# Fitting a minibinder to a PqqD family protein

How can a small protein hold on to a surface that mixes oily side chains, acidic ones and strands of polar backbone? Burying hydrophobic groups pays, but every polar group stripped of water needs a new partner. That was the problem posed by this site on a PqqD family protein from Bacillaceae.

The target sequence: MAIKINKHIIFHEEKNESMLINFVDNYMIGLDQVSTLIWKELMKDRDEIEIINYLAEKYQEDKKLLYKDVKEFLNDLEQAGVIKK

The starting binder, an 81-residue minibinder: MIRYIPRLKGLAAFLPFYLRFLSRVNNEELDEEFEREVEEKFEELLEKIQKTSDEEEIEKLIKEFLASVEKLKEEYEKRRQ

A model of the two together, with the target as the first chain:
Amino acid sequence: MAIKINKHIIFHEEKNESMLINFVDNYMIGLDQVSTLIWKELMKDRDEIEIINYLAEKYQEDKKLLYKDVKEFLNDLEQAGVIKK
Amino acid sequence: MIRYIPRLKGLAAFLPFYLRFLSRVNNEELDEEFEREVEEKFEELLEKIQKTSDEEEIEKLIKEFLASVEKLKEEYEKRRQ
């Protein structure tokens, strides 16, 4: 499933965290370490399943739990207008 | 595990959010003079943005602001050594 990033988002990373800046609608979203990793995968055109597999291997976590968390995060991003599913 | 900070309104809220972000990710209070200089750079950014409606120019100006703050941060870290 292709996820499309809003073209008006600036990604600014500091250490292992980041900010998303919408420079047209003038809002910001802070991303913690794990959320920053997910966003970087989205910038590489990775889909939801690929992101879950990546995180599961990296953190040795249950894919079922990651699926729920990743899905909720992506929904939050969509409702904020930074991505389109 | 996954963190998400709620959407902030407008450019007026950008500076306090950005300064808190910098303080948090570096796990330290920011130098008072550094914060003042960032505030001055931000005011200059706002003046430049008001002069244009070109989205590409606005994007460029914001990226330049962020880069100039990064350079300033490096200068302050050198002074403290």

All structures here were models, and their effects on binding were computed rather than measured. Each candidate was made from the running best and compared with it.

## Candidate 1: L66N

Leu66, in the binder's third helix, rested against the target's His12. The L66N form was predicted to grip the target far less tightly. No reliable bound arrangement emerged, so its contacts could not be read. A small polar amide was probably a poor substitute for leucine, whether against the histidine ring or within the binder's own fold.

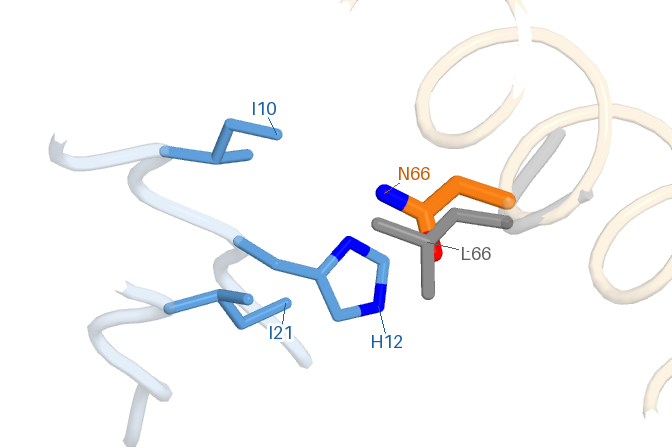
L66N laid onto the earlier design's pose near Ile10, His12 and Ile21, with the old side chain gray, the new one orange and target residues blue. Each close-up shows one of several predicted models, with close polar atoms joined by dashes; some don't hold up in repeat predictions, and the text doesn't count them.

## Candidate 2: Y18W

Tyr18, in the binder's first helix, lay against the target's Met19. With Y18W, predicted binding went down relative to the running best. The tryptophan touched the target's His12 instead, suggesting that the larger ring fitted poorly beside the methionine.

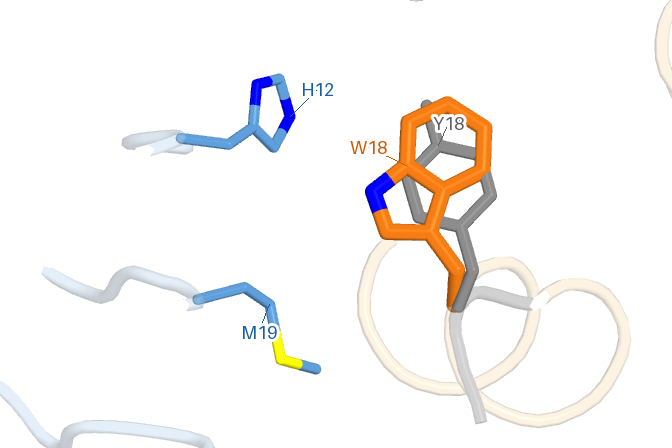
Y18W with the target's His12 and Met19.

## Candidate 3: R7L

Arg7, on the binder's strand, leaned on the target's Tyr27. The R7L variant's computed binding was weaker than that of the running best. Leucine still reached Tyr27, though the binder's Leu11 lost touch with the target's Asn26. Arginine's length and charge may have suited this aromatic neighbor better than a purely greasy group did.

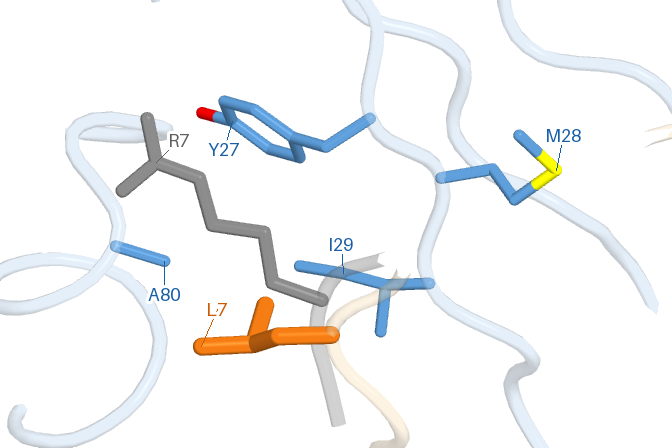
R7L with the target's Tyr27, Met28, Ile29 and Ala80.

## Candidate 4: E70P

The binder's Glu70 sat close to another negative charge, the target's Glu14. The predicted effect of E70P was that binding got neither stronger nor weaker. Proline only grazed Glu14, and the binder's Lys73 lost its salt bridge to that residue. Relief from repulsion may have been offset by this loss, or by proline's awkwardness in a helix.

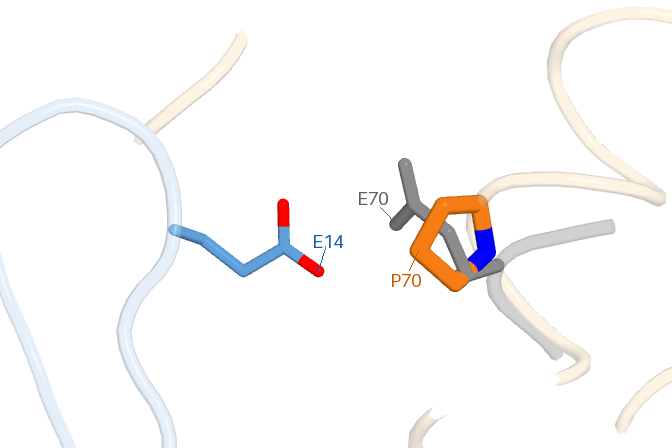
E70P with the target's Glu14.

## Candidate 5: E59M

Glu59, in the binder's third helix, contacted the target's Ile10 and Phe23. E59M seemed to diminish predicted affinity. Methionine kept Ile10 but traded Phe23 for His8, while the binder's Leu11 left the target's Asn26. These shifts offered no clear explanation for the drop.

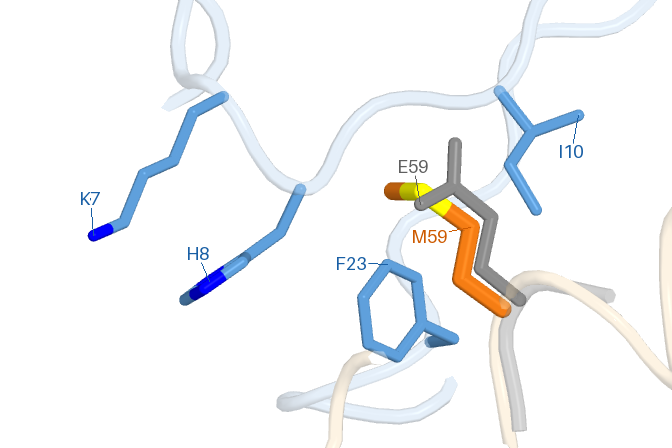
E59M with the target's Lys7, His8, Ile10 and Phe23.

## Candidate 6: F21W

Phe21, in the binder's first helix, lay across the target's Glu14, Glu17, Ser18 and Met19. The F21W form was predicted to grip more tightly, and it became the running best. Tryptophan gave up Glu17, kept the others and reached His12, which also formed a hydrogen bond with the binder's Tyr18. The broader ring probably covered this partly polar surface more fully.

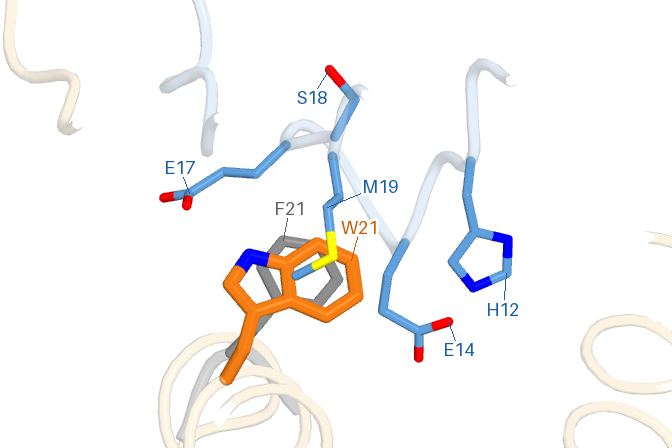
F21W with the target's His12, Glu14, Glu17, Ser18 and Met19.

## Candidate 7: F17V

The binder's Phe17 touched the target's Met19 and Met28. With F17V, computed binding was roughly flat, and the mutation was not kept. Valine retained only Met28, while the binder's Arg7 regained a contact with the target's Tyr27 and hydrogen-bonded to the backbone of Ala80. The ring was apparently dispensable, or those gains made up for it.

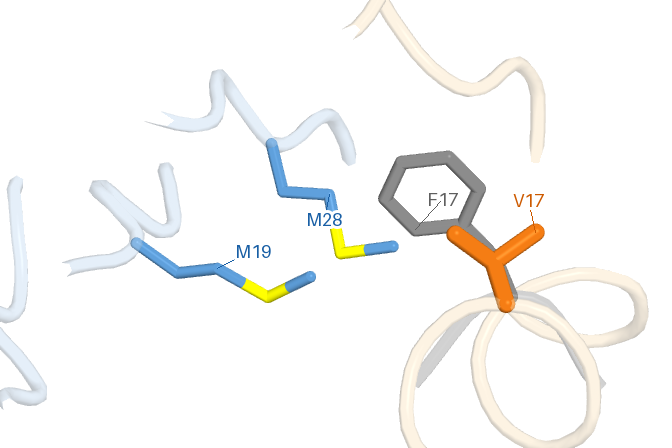
F17V with the target's Met19 and Met28.

## Candidate 8: P6V

Pro6, in the binder's strand, rested on the target's Met28. The P6V variant's predicted binding was stronger than that of the running best, so it was carried forward alongside F21W.

Valine kept the contact and added a hydrogen bond between its backbone and that of Met28. Proline has no backbone NH to donate, whereas valine has one and favors strands, which probably improved the pairing between the chains. The binder's Met1 also gained backbone hydrogen bonds to the target's Asp32, and its Arg3 formed a salt bridge with the target's Glu17.

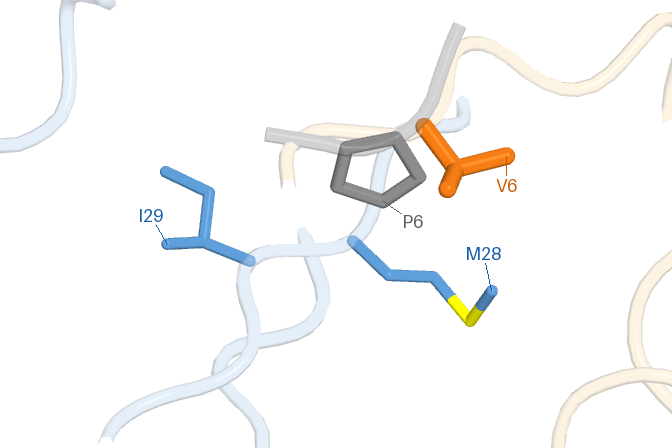
P6V with the target's Met28 and Ile29.

## Candidate 9: E59M

E59M was tried again, now on F21W/P6V, where the binder's Glu59 still met the target's Ile10 and Phe23. This time the expected effect on binding was about nil, and the running best stood. Methionine again swapped Phe23 for His8. The cost of a mutation may depend on its background, but extra hydrophobicity here helped in neither setting.

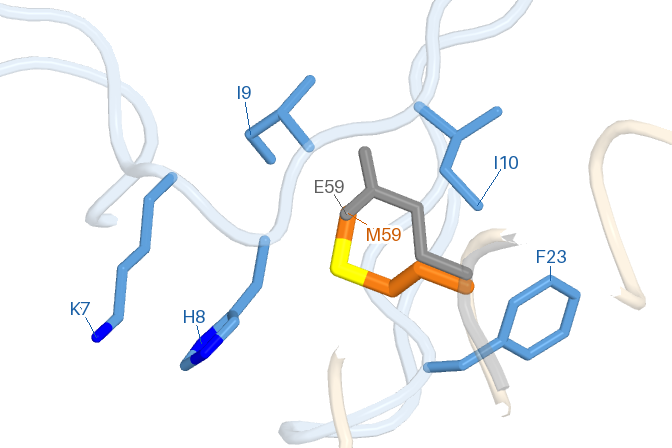
E59M with the target's Lys7, His8, Ile9, Ile10 and Phe23.

## Candidate 10: K63E

Lys63, in the binder's third helix, lay against the target's Ile10. K63E appeared to lower computed affinity. Glutamate touched the same residue, so the contacts did not explain the result. One possibility was that added negative charge sat poorly with an already acidic target.

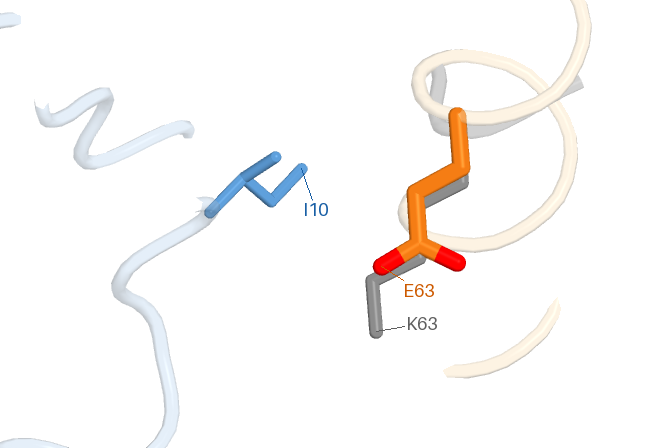
K63E with the target's Ile10.

## Candidate 11: F17L

In the running best, the binder's Phe17 touched only the target's Met28. The F17L form was predicted to hold on less tightly. Leucine kept that contact, although the binder's distant Glu55 lost its hydrogen bond to the target's His8. Since the smaller valine had been tolerated on an earlier background, lost bulk alone was an unlikely cause.

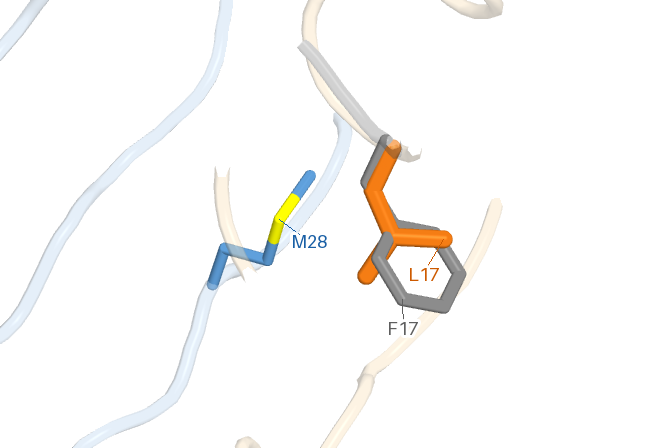
F17L with the target's Met28.

## Candidate 12: R7I

The binder's Arg7 lay against the target's Tyr27. With R7I, modelled binding fell below the running best. Isoleucine left Tyr27 and made a backbone hydrogen bond with Met28, while the binder's Met1 lost its hydrogen bonds to the target's Asp32 and Ser35. As with leucine, a branched hydrophobic group seemed ill suited to this position.

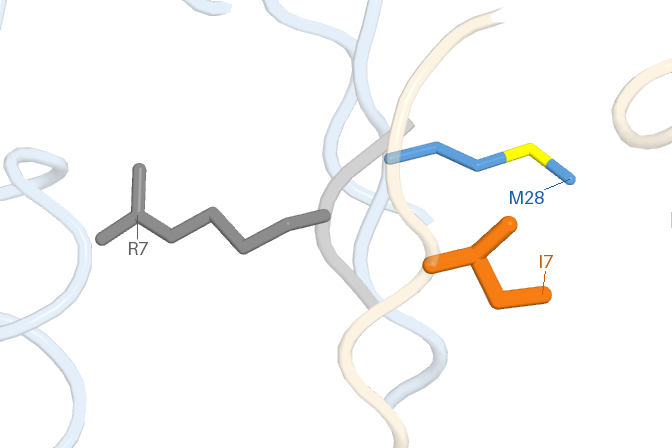
R7I with the target's Met28, the old binder laid onto the new pose.

## Candidate 13: R7K

R7K replaced the same binder arginine beside the target's Tyr27. Its predicted binding was on par with that of the running best, which was retained. Lysine left the ring and hydrogen-bonded to the backbone of the target's Asp25. Taken together, the variants at position 7 suggested that a long, positive side chain mattered more than touching Tyr27.

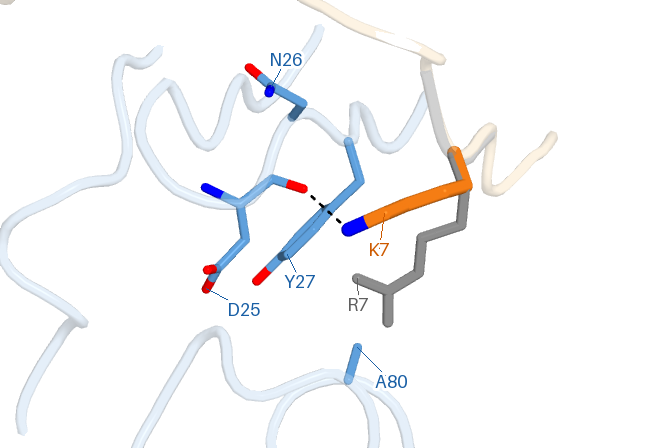
R7K with the target's Asp25, Asn26, Tyr27 and Ala80.

## Candidate 14: W21E

The binder's Trp21 covered the target's His12, Glu14, Ser18 and Met19. The predicted effect of W21E was much weaker binding. Glutamate reached only Met19, and the binder's Tyr18 lost its hold on His12. Removing the ring while placing an acid near the target's Glu14 and Glu17 probably hurt both packing and electrostatics.

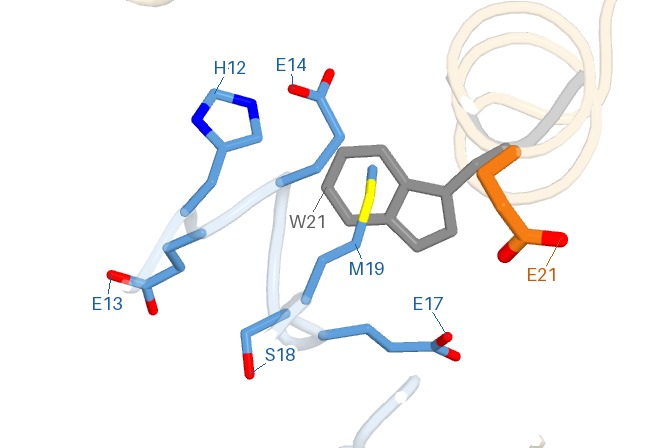
W21E with the target's His12, Glu13, Glu14, Glu17, Ser18 and Met19.

## Candidate 15: I62T

Ile62, in the binder's third helix, sat against the target's Ile10 and Phe23. I62T seemed to reduce predicted affinity. Threonine touched both, but the binder shifted on the target, and its Met1 lost the hydrogen bonds to the target's Asp32 and Ser35. A smaller side chain bearing a hydroxyl likely fitted this oily patch less well.

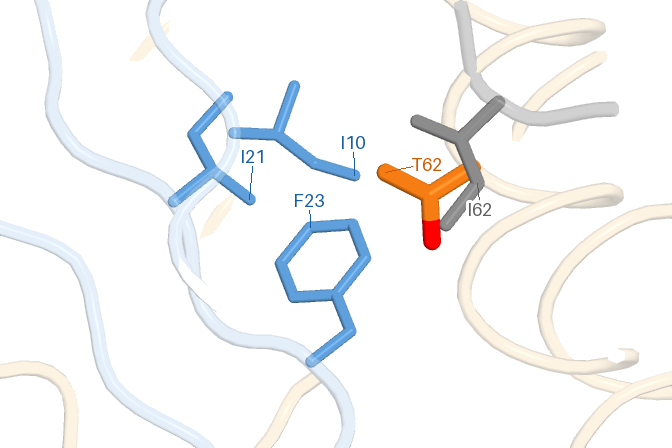
I62T with the target's Ile10, Ile21 and Phe23.

## Candidate 16: M1K

The binder's Met1 nestled among the target's Val34, Ser35, Ile38, Asp69 and Phe73, with its backbone hydrogen-bonded to Asp32 and Ser35. The M1K form was predicted to grip far less tightly. Lysine preserved the backbone bonds and formed a salt bridge with the target's Glu72, but abandoned the packing. An ion pair apparently could not replace a filled, largely hydrophobic pocket.

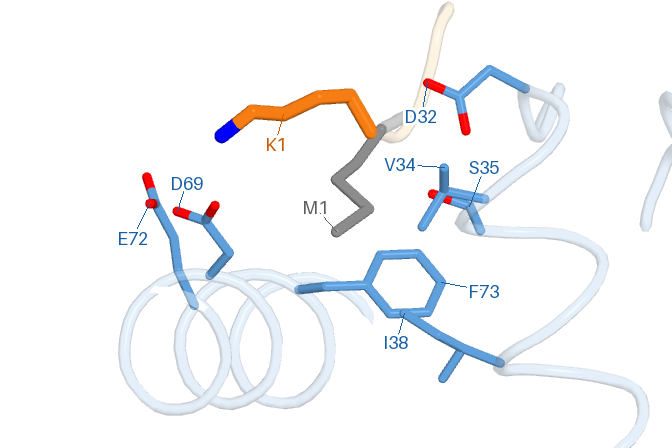
M1K with the target's Asp32, Val34, Ser35, Ile38, Asp69, Glu72 and Phe73.

## Candidate 17: E55K

The binder's Glu55 hydrogen-bonded to the target's His8 and touched both it and Val24. With E55K, predicted binding stayed about level, and the mutation was not adopted. Lysine kept only Val24, suggesting that the bond to His8 contributed little.

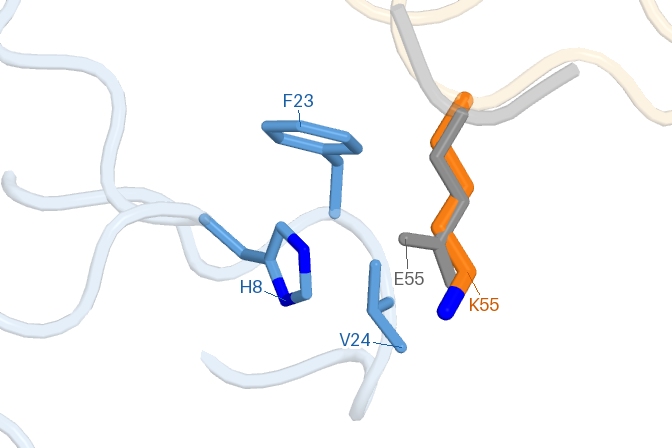
E55K with the target's His8, Phe23 and Val24.

## What this target wants from a binder

The best design overall was F21W/P6V. It was predicted to bind far better than the starting design, with an interface modelled with confidence.

Its sequence: MIRYIVRLKGLAAFLPFYLRWLSRVNNEELDEEFEREVEEKFEELLEKIQKTSDEEEIEKLIKEFLASVEKLKEEYEKRRQ

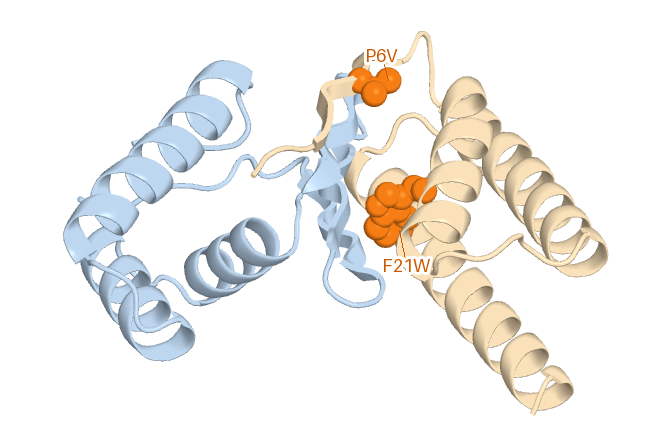
The final complex, with the target pale blue, the binder pale orange and the side chains at positions 6 and 21 as orange spheres.

The predictions favored a binder strand paired backbone to backbone with the target's Asn26, Met28 and Gly30. At binder position 6, that meant a strand-forming residue such as valine rather than proline. They also favored methionine at position 1, filling the pocket by the target's Val34, Ile38 and Phe73, and arginine or lysine at position 7.

In the binder's first helix, they favored tryptophan at 21, spanning the target's His12 and Met19, with tyrosine at 18 hydrogen-bonded to His12. Position 17 tolerated valine, though leucine fared worse. In the third helix, they favored hydrophobic Ile62 against the target's Ile10 and Phe23, and Leu66 against His12. Positions 55 and 70 looked more forgiving.

The changes to avoid, by these predictions, were above all lysine at binder position 1, glutamate at 21 and asparagine at 66, each of which replaced a hydrophobic contact with a charged or polar group. Threonine at 62, glutamate at 63, tryptophan at 18 and branched hydrophobic residues at 7 were also disfavored.